The target was the bacterial transcriptional regulator MraZ.

Target sequence: MLKLGFLGTFEHSLDEKGRVSIPSKYKKSIEQTTLDPEFRNIIVLVKSKEKCIEVIPAEEWARMMDEYSKNLKLDDSGEDLKYVNIKLSDASDQRIDKSGRILIPPKLRDYAGISKKAVFVGGGNRFYIWDEAEYEKYYRK

Starting nanobody, numbered sequentially along the chain: QVQLVESGGGLVQAGGSLRLSCAASGSISSIKAMGWYRQAPGKQRELVAAIWLALIIIYADSVKGRFTLSRDNAKNTVYLQMNSLKPEDTAVYYCNVFDGGDYWGQGTQVTVSS

The two are predicted to dock like this:
């Protein structure tokens, strides 16, 4: 069955503290697909392979971590540990505030080159935050 | 060099409660997760509860609603409140800290008699 996900492209400006509004359609999608109220207003920001930020709703993140915990070797070796370390490198969970905004931490802003304007790009069960200029470079004409 | 100090295990009747404590100290500059795993005889070690990052707490399905994980950030200590204990909760409980590598406590026995 097709689940409602993150679709479309949106632009929002960051404030001086690095906060940015989540597109209302994305916030609605999180509310509609989150079963546990404890996760409804939490997202996880991680580095993407591209010069952008991957954003995963907290309930999906929790499901992913539960799966890895069940399959993870507990002897601190192998590719499973490396994958977890990469995904958690400078990862940050953030609460969506009452105004629908999140903080993008400085380390993640520096990684993605985000300064004044961010482009939100839907990716199905997650979305991505790009700096406007970096987004244009990636899709260069 | 992370040091883990566990406490709180023991023997309890079914329906009873226990509280586990684990304090982390040493070189803990970037803890990513803290929590508890357990291992019953003849079974693989399994997640019980962990707090990931700052806000996300994950519970095994079998303990949801009965166990509560909490964290004192100032002390780098996690607590596992275990209520409504069942014989199937009998296991060795291990504190775990993840900061790019895994650190494990020595384990504490929890035994729930029927």
């Amino acid at each position: 069955m097709l689940k409602l996900g993150f679709l479309g492209t949106f632009e929002h400006s960051l404030d001086e503290k690095g906060r940015v509004s989540i597109p209302s359609k994305y916030k609605k999608s999180i509310e509609q697909t989150t079963l546990d109220p404890e996760f409804r207003n939490i997202i996880v920001l991680v580095k993407s392979k591209e010069k952008c930020i991957e954003v995963i709703p907290a309930e999906e993140w929790a499901r992913m971590m539960d799966e890895y915990s069940k399959n993870l070797k507990l002897d601190d070796s192998g590719e499973d540990l490396k994958y977890v370390n990469i995904k958690l490198s400078d990862a940050s969970d953030q609460r969506i505030d009452k105004s629908g905004r999140i903080l993008i931490p400085p380390k993640l802003r520096d990684y993605a080159g985000i300064s004044k304007k961010a482009v939100f790009v839907g990716g199905g069960n997650r979305f991505y935050i790009w700096d406007e200029a970096e987004y244009e470079k990636y899709y260069r004409k | 060099q992370v040091q883990l100090v566990e406490s709180g295990g023991g023997l309890v009747q079914a329906g009873g409660s226990l509280r586990l404590s684990c304090a982390a100290s040493g070189s803990i500059s970037s803890i990513k997760a803290m929590g508890w795993y357990r291992q019953a005889p003849g079974k693989q070690r399994e997640l019980v509860a962990a707090i990931w990052l700052a806000l996300i707490i994950i519970y095994a399905d079998s303990v949801k609603g009965r166990f509560t994980l909490s964290r004192d950030n100032a002390k780098n200590t996690v607590y596992l409140q275990m209520n409504s204990l069942k014989p199937e909760d009998t296991a060795v409980y291990y504190c775990n800290v993840f900061d790019g590598g895994d650190y494990w406590g020595q384990g504490t026995q929890v035994t729930v008699s029927s």

All structures and binding effects described here are model predictions, not experimental findings.

## Variant 1: positions 32 and 55

The Lys32Trp + Leu55Val variant was predicted to lose much of the affinity of the incumbent, the best design so far and here the starting nanobody. Lys32 in CDR1 had rested against target Leu88. Leu55 in CDR2 had touched target Ile42, Asp93 and Gln94, with a backbone hydrogen bond to Asp93. The variant could not be placed reliably on MraZ, so neither the bulky indole nor the shorter valine could be singled out.

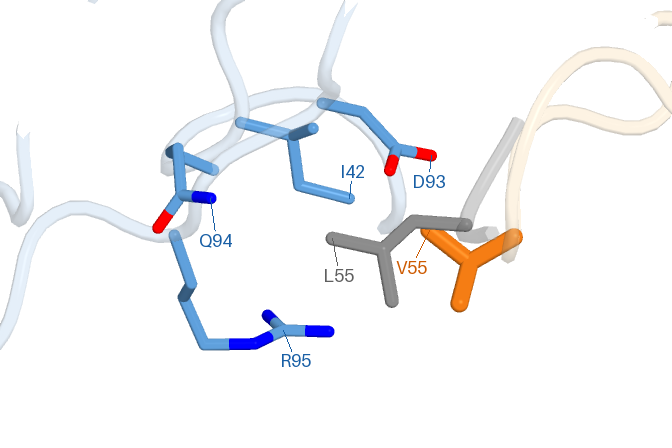
Leu55Val beside target Ile42, Asp93, Gln94 and Arg95, with the old side chain gray, the new one orange and target residues blue. Dashes in these pictures mark polar contacts in a single prediction; a bond that most other predictions lack is treated as absent in the text.

## Variant 2: positions 55 and 57

With Leu55Ile + Ile57Met, both in CDR2, engagement was expected to be impaired. Ile55 kept the leucine's contacts and added target Arg95, while Met57 only grazed target Phe39, as isoleucine had. These contacts did not explain the decline.

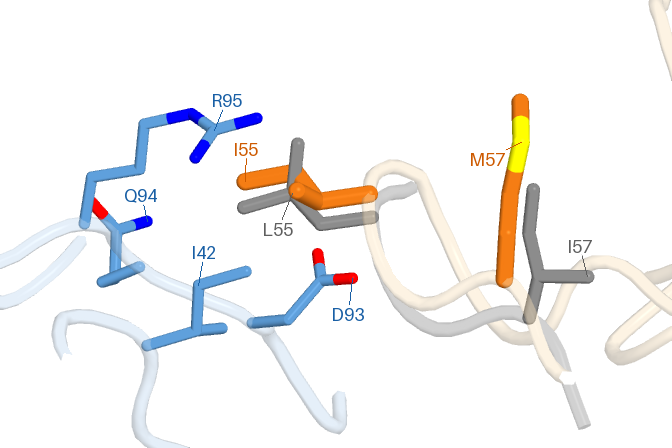
Leu55Ile + Ile57Met near target Ile42, Asp93, Gln94 and Arg95.

## Variant 3: positions 52 and 56

For Trp52Thr + Ile56Thr, the predicted binding outlook was strongly negative. In CDR2, Trp52 had lain against target Met65 and Leu88, and Ile56 against target Phe39, Ile42, Ala58, Trp61 and Asp93. No dependable complex emerged. Small, polar threonines probably covered this largely hydrophobic surface poorly.

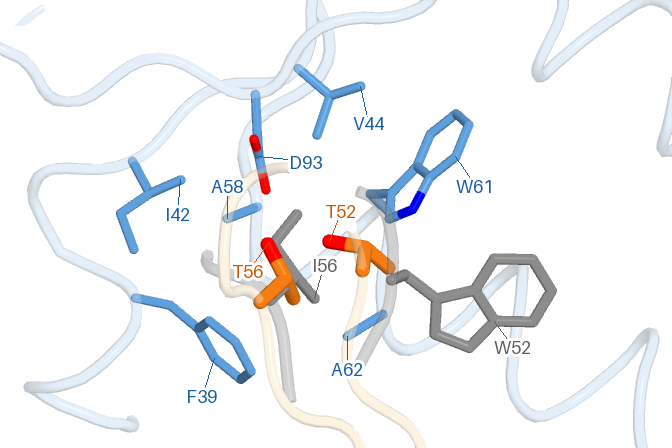
Ile56Thr + Trp52Thr laid onto the incumbent's pose, near target Phe39, Ile42, Val44, Ala58 and Trp61.

## Variant 4: positions 52 and 100

Modelled affinity following Trp52Gly + Gly100Leu fell far below the incumbent's. Glycine removed the ring that had met target Met65 and Leu88. Leucine added bulk in CDR3, where the Gly100 backbone had hydrogen-bonded to target Asn85. The binding mode was again uncertain, and the loss of Trp52, shared with the previous variant, was a plausible cause.

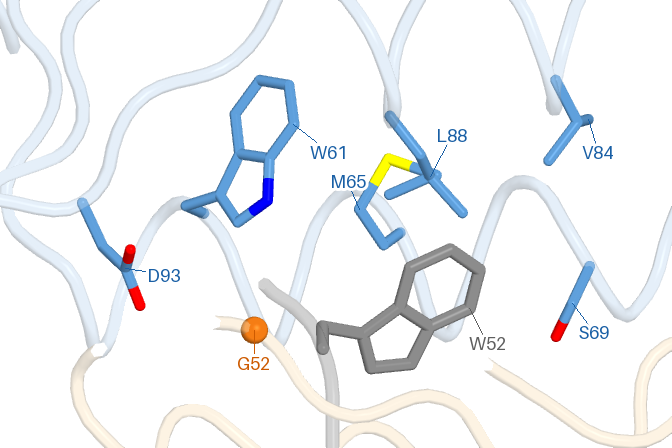
Trp52Gly among target Trp61, Met65, Val84 and Leu88.

## Variant 5: positions 32 and 58

The Lys32Leu + Ile58Val variant was predicted to keep roughly the incumbent's affinity and was not adopted. Leu32 met target Leu88 as lysine had, suggesting that this contact needed no charge. In CDR2, Ile58 had touched target Ala62 and Met65, whereas valine only brushed Ala62. Binder Phe98 also lost target Leu81, at no evident net cost.

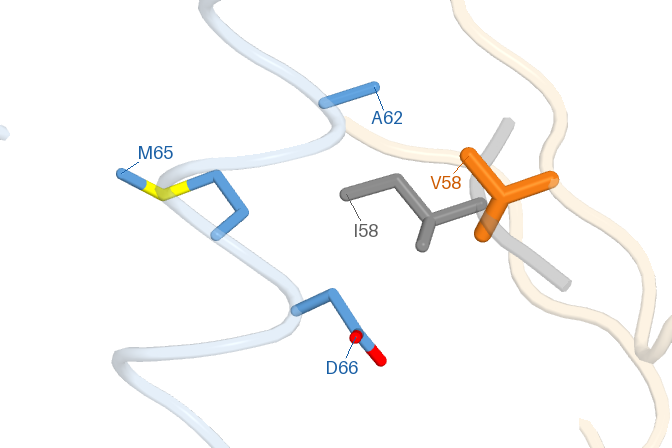
Ile58Val beside target Ala62, Met65 and Asp66.

## Variant 6: positions 99 and 102

Once the binder took on Asp99Val + Asp102His, its engagement was expected to be enhanced, and this became the incumbent. Neither CDR3 aspartate had made a lasting contact, nor did Val99. His102, however, hydrogen-bonded to target Tyr68 and lay against it and Leu72, as suits a ring that is both flat and polar.

Elsewhere, binder Tyr37 reached target Leu72, Leu55 reached Arg95, and Phe98 reached Asn85. The histidine offered the most direct explanation, though removing negative charge near the acidic target loop bearing Asp75 and Asp76 may also have helped.

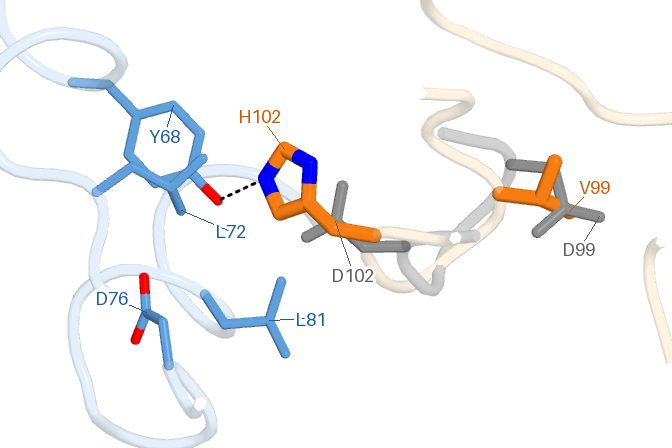
Asp102His + Asp99Val near target Tyr68, Leu72, Asp76 and Leu81.

## Variant 7: positions 53 and 98

The computed outlook for Leu53Gly + Phe98Ile was much poorer binding. Leu53 in CDR2 had contacted target Val44, Trp61, Ala91 and Asp93, while glycine merely skimmed Asp93. Phe98 in CDR3 had spread across target Leu81, Val84, Asn85 and Leu88, while isoleucine scarcely reached Leu88. Both sites lost packing, so this variant alone could not show which mattered more.

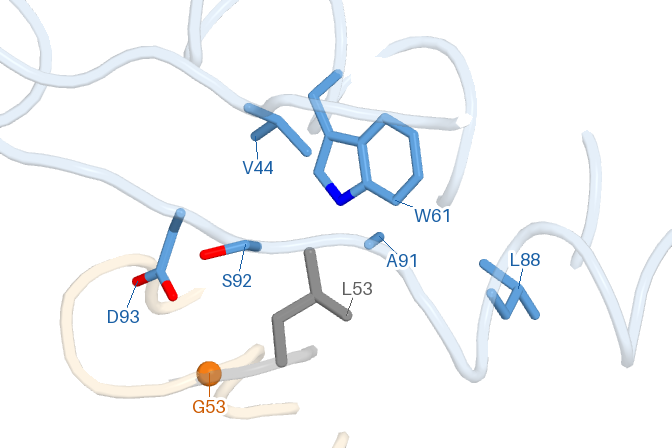
Leu53Gly among target Val44, Trp61, Ala91 and Asp93.

## Variant 8: positions 53 and 54

After Leu53Asp + Ala54Gly, predicted affinity dropped sharply relative to the incumbent. Asp53 gave up the leucine's hydrophobic contacts and hydrogen-bonded to the backbone of target Asp93, but sat close to that residue's like charge. Gly54 lost the backbone hydrogen bond that alanine had made to Asp93. Repulsion and a more flexible CDR2 could both have contributed.

The interface shifted too. Binder Lys32 left target Leu88 for Ser89 and Ala91, Tyr37 gained Ser69, Trp52 lost Tyr68, and Ile56 lost Trp61.

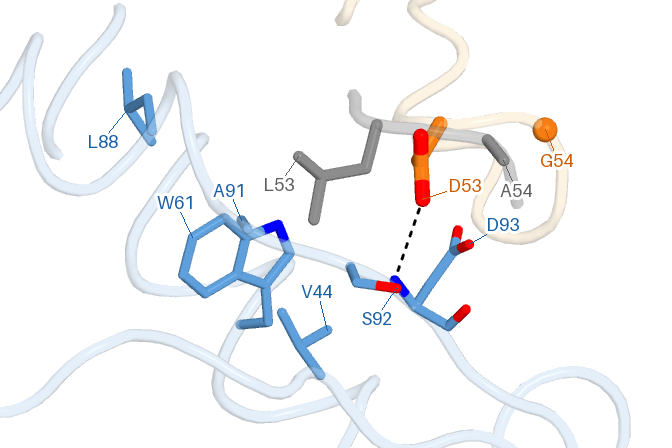
Leu53Asp + Ala54Gly near target Val44, Trp61, Ala91 and Asp93.

## Variant 9: positions 55 and 58

The Leu55Phe + Ile58Thr variant was predicted to gain affinity and replaced the incumbent. Phe55 lost target Gln94 but kept Ile42, Asp93, Arg95 and the backbone hydrogen bond. An aromatic face can pair well with arginine, which may have helped. Thr58 retained target Ala62 while releasing Met65 and Asp66.

Binder Lys32 gained target Ser89 and a hydrogen bond to the Ala91 backbone, and Tyr37 gained Ser69. Meanwhile, Phe98 lost target Leu81 and Val84, and Gly100 lost its bond to Asn85. With such mixed changes, neither edit could be credited alone.

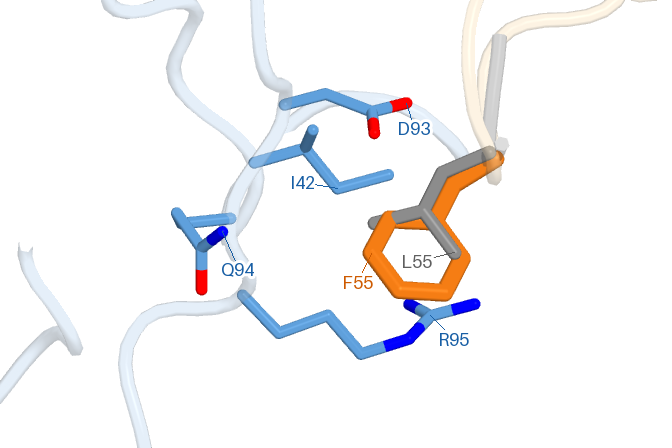
Leu55Phe beside target Ile42, Asp93, Gln94 and Arg95.

## Variant 10: positions 30, 53 and 54

With Ser30Asp + Leu53Gly + Ala54Glu, engagement was expected to be preserved, and the incumbent stayed. Position 30 in CDR1 went from no stable contact to a light touch on target Ser89. Glu54 kept the backbone bond to target Asp93. Gly53 again surrendered the leucine's packing, which suggested that this packing was dispensable and that Phe98Ile had been the costlier edit in variant 7.

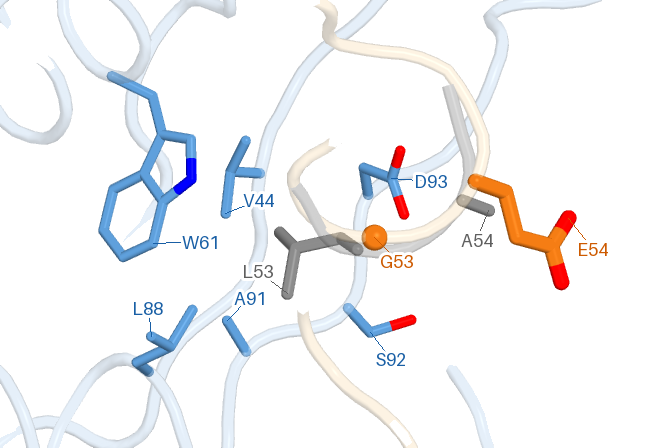
Leu53Gly + Ala54Glu near target Val44, Trp61, Ala91 and Asp93.

## Variant 11: positions 53 and 98

Leu53Val + Phe98Ser had a markedly negative binding outlook in the model. Val53 lost target Val44 and Trp61 but lay against Ala91, Ser92 and Asp93. Ser98 hardly touched target Leu88, where phenylalanine had covered Asn85, Leu88 and Ser89. Since even glycine had been tolerated at 53, the missing ring at 98 was the likelier cause.

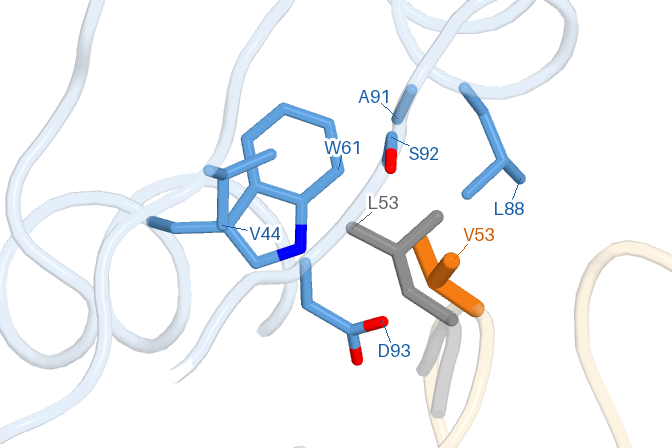
Leu53Val among target Val44, Trp61, Ala91, Ser92 and Asp93.

## Variant 12: positions 52, 55 and 56

Following Trp52Leu + Phe55Val + Ile56Phe, computed affinity decreased steeply. The edits shrank the side chains facing target Met65, Tyr68 and Leu88 (position 52) and Ile42 and Arg95 (position 55), and enlarged the one beside Phe39 and Trp61 (position 56). No trustworthy pose resulted. All the replacements were hydrophobic, so shape probably mattered as well.

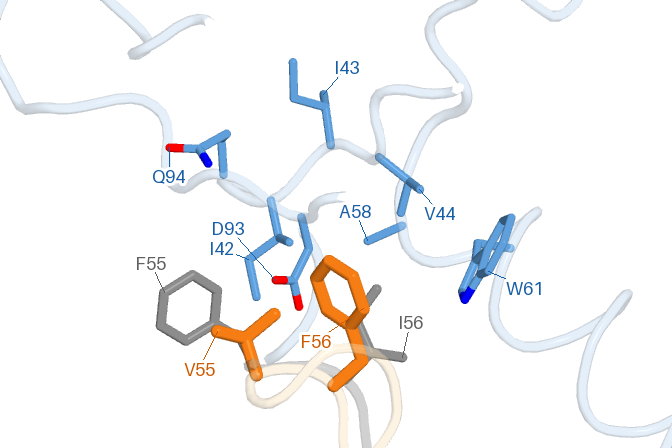
Ile56Phe + Phe55Val laid onto the incumbent's pose, near target Ile42, Val44, Ala58, Trp61 and Asp93.

## Variant 13: positions 53, 55 and 56

The Leu53Glu + Phe55Arg + Ile56Arg variant was predicted to lose a great deal of affinity. Charges replaced the nonpolar side chains that had covered target Phe39, Ile42, Val44 and Trp61, and the model found no convincing complex. Burying charge there would presumably be costly, and Glu53 and Arg55 may also have faced like charges at target Asp93 and Arg95, respectively.

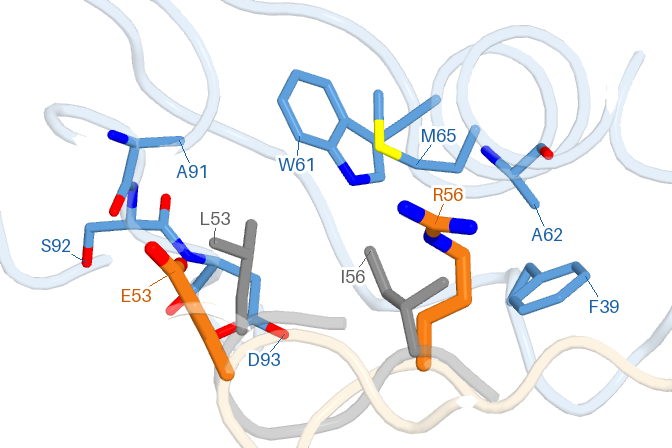
Ile56Arg + Leu53Glu laid onto the incumbent's pose, near target Phe39, Trp61, Met65 and Asp93.

## Variant 14: positions 30 and 53

When the binder carried Ser30Asp + Leu53Gly, modelled engagement was about unchanged, and the edits were set aside. Asp30, like serine, found no steady partner, and Gly53 kept only a faint contact with target Asp93. Losing the leucine was thus tolerated without Glu54.

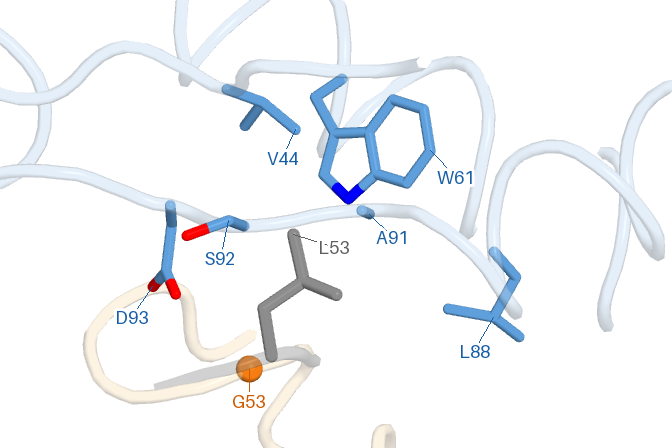
Leu53Gly beside target Val44, Trp61, Ala91 and Asp93.

## Variant 15: positions 28, 53 and 54

For Ile28Thr + Leu53Gly + Ala54Glu, the predicted outlook was neutral, leaving the incumbent in place. Position 28 in CDR1 had no consistent target contact before or after. Gly53 shed the leucine's packing, and Glu54 maintained the backbone bond to target Asp93. The tolerance of glycine therefore did not depend on Asp30 either.

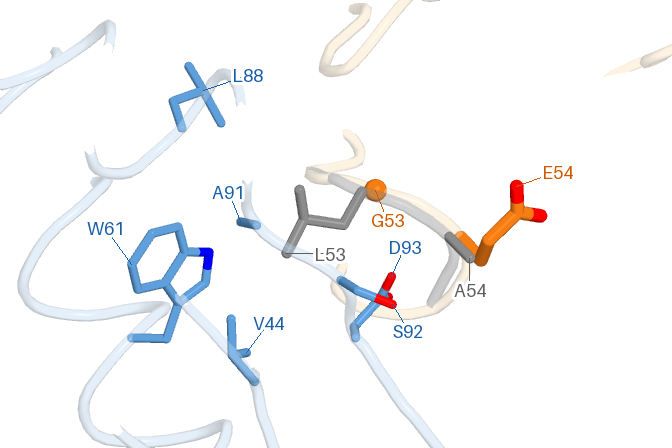
Leu53Gly + Ala54Glu beside target Val44, Trp61, Ser92 and Asp93.

## Variant 16: positions 30, 54 and 101

Predicted affinity following Ser30Asp + Ala54Glu + Gly101Arg increased, making this the incumbent. Asp30 grazed target Ser89 and Arg101 in CDR3 grazed target Ser77, where neither predecessor had held a contact. Glu54 preserved the backbone bond to target Asp93. Such light contacts explained little. Arginine may have been attracted to target Asp75 and Asp76, but no salt bridge appeared and the edit was never tested alone.

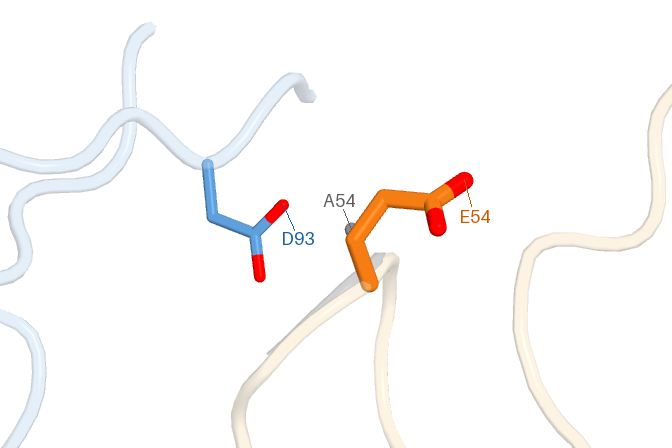
Ala54Glu beside target Asp93.

## The final design and what MraZ favors

Variant 16 was the best design overall, with a confidently modelled interface and far better predicted binding than the start. It carried Ser30Asp + Ala54Glu + Leu55Phe + Ile58Thr + Asp99Val + Gly101Arg + Asp102His.

Final sequence: QVQLVESGGGLVQAGGSLRLSCAASGSISDIKAMGWYRQAPGKQRELVAAIWLEFIITYADSVKGRFTLSRDNAKNTVYLQMNSLKPEDTAVYYCNVFVGRHYWGQGTQVTVSS

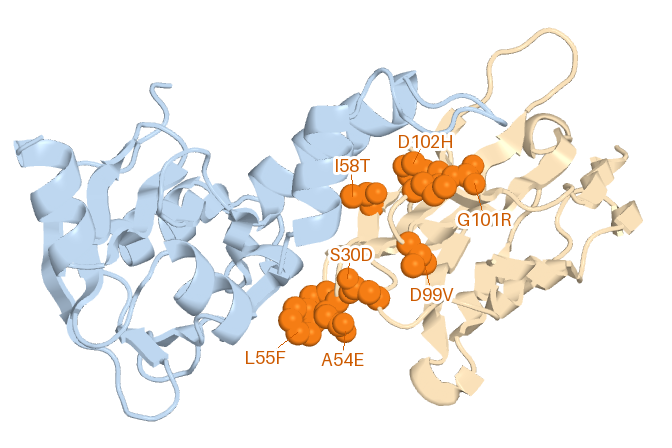
The final complex, with the target pale blue, the binder pale orange and side chains that differ from the start as orange spheres.

The predictions favored a hydrophobic CDR2, with Trp52 against target Met65, Tyr68 and Leu88, and Ile56 among target Phe39, Ile42, Ala58 and Trp61. Backbone hydrogen bonds from positions 54 and 55 held the target strand at Asp93, with Phe55 beside Arg95. In CDR3, they favored an aromatic Phe98 on the target helix around Leu88, and His102 at target Tyr68 and Leu72. Framework Tyr37, Arg45, Tyr94 and Trp104 added contacts with the target loop from Leu72 to Leu74, though none was varied.

Binder positions 28, 30 and 58 appeared permissive, 53 accepted glycine, and 54 accepted glutamate. Because edits always came in combination, individual roles remained inferences. The predictions argued against shrinking Trp52 or Phe98, replacing Ile56 with a polar or bulkier residue, using valine or isoleucine at 55, and placing an acid at 53 next to target Asp93.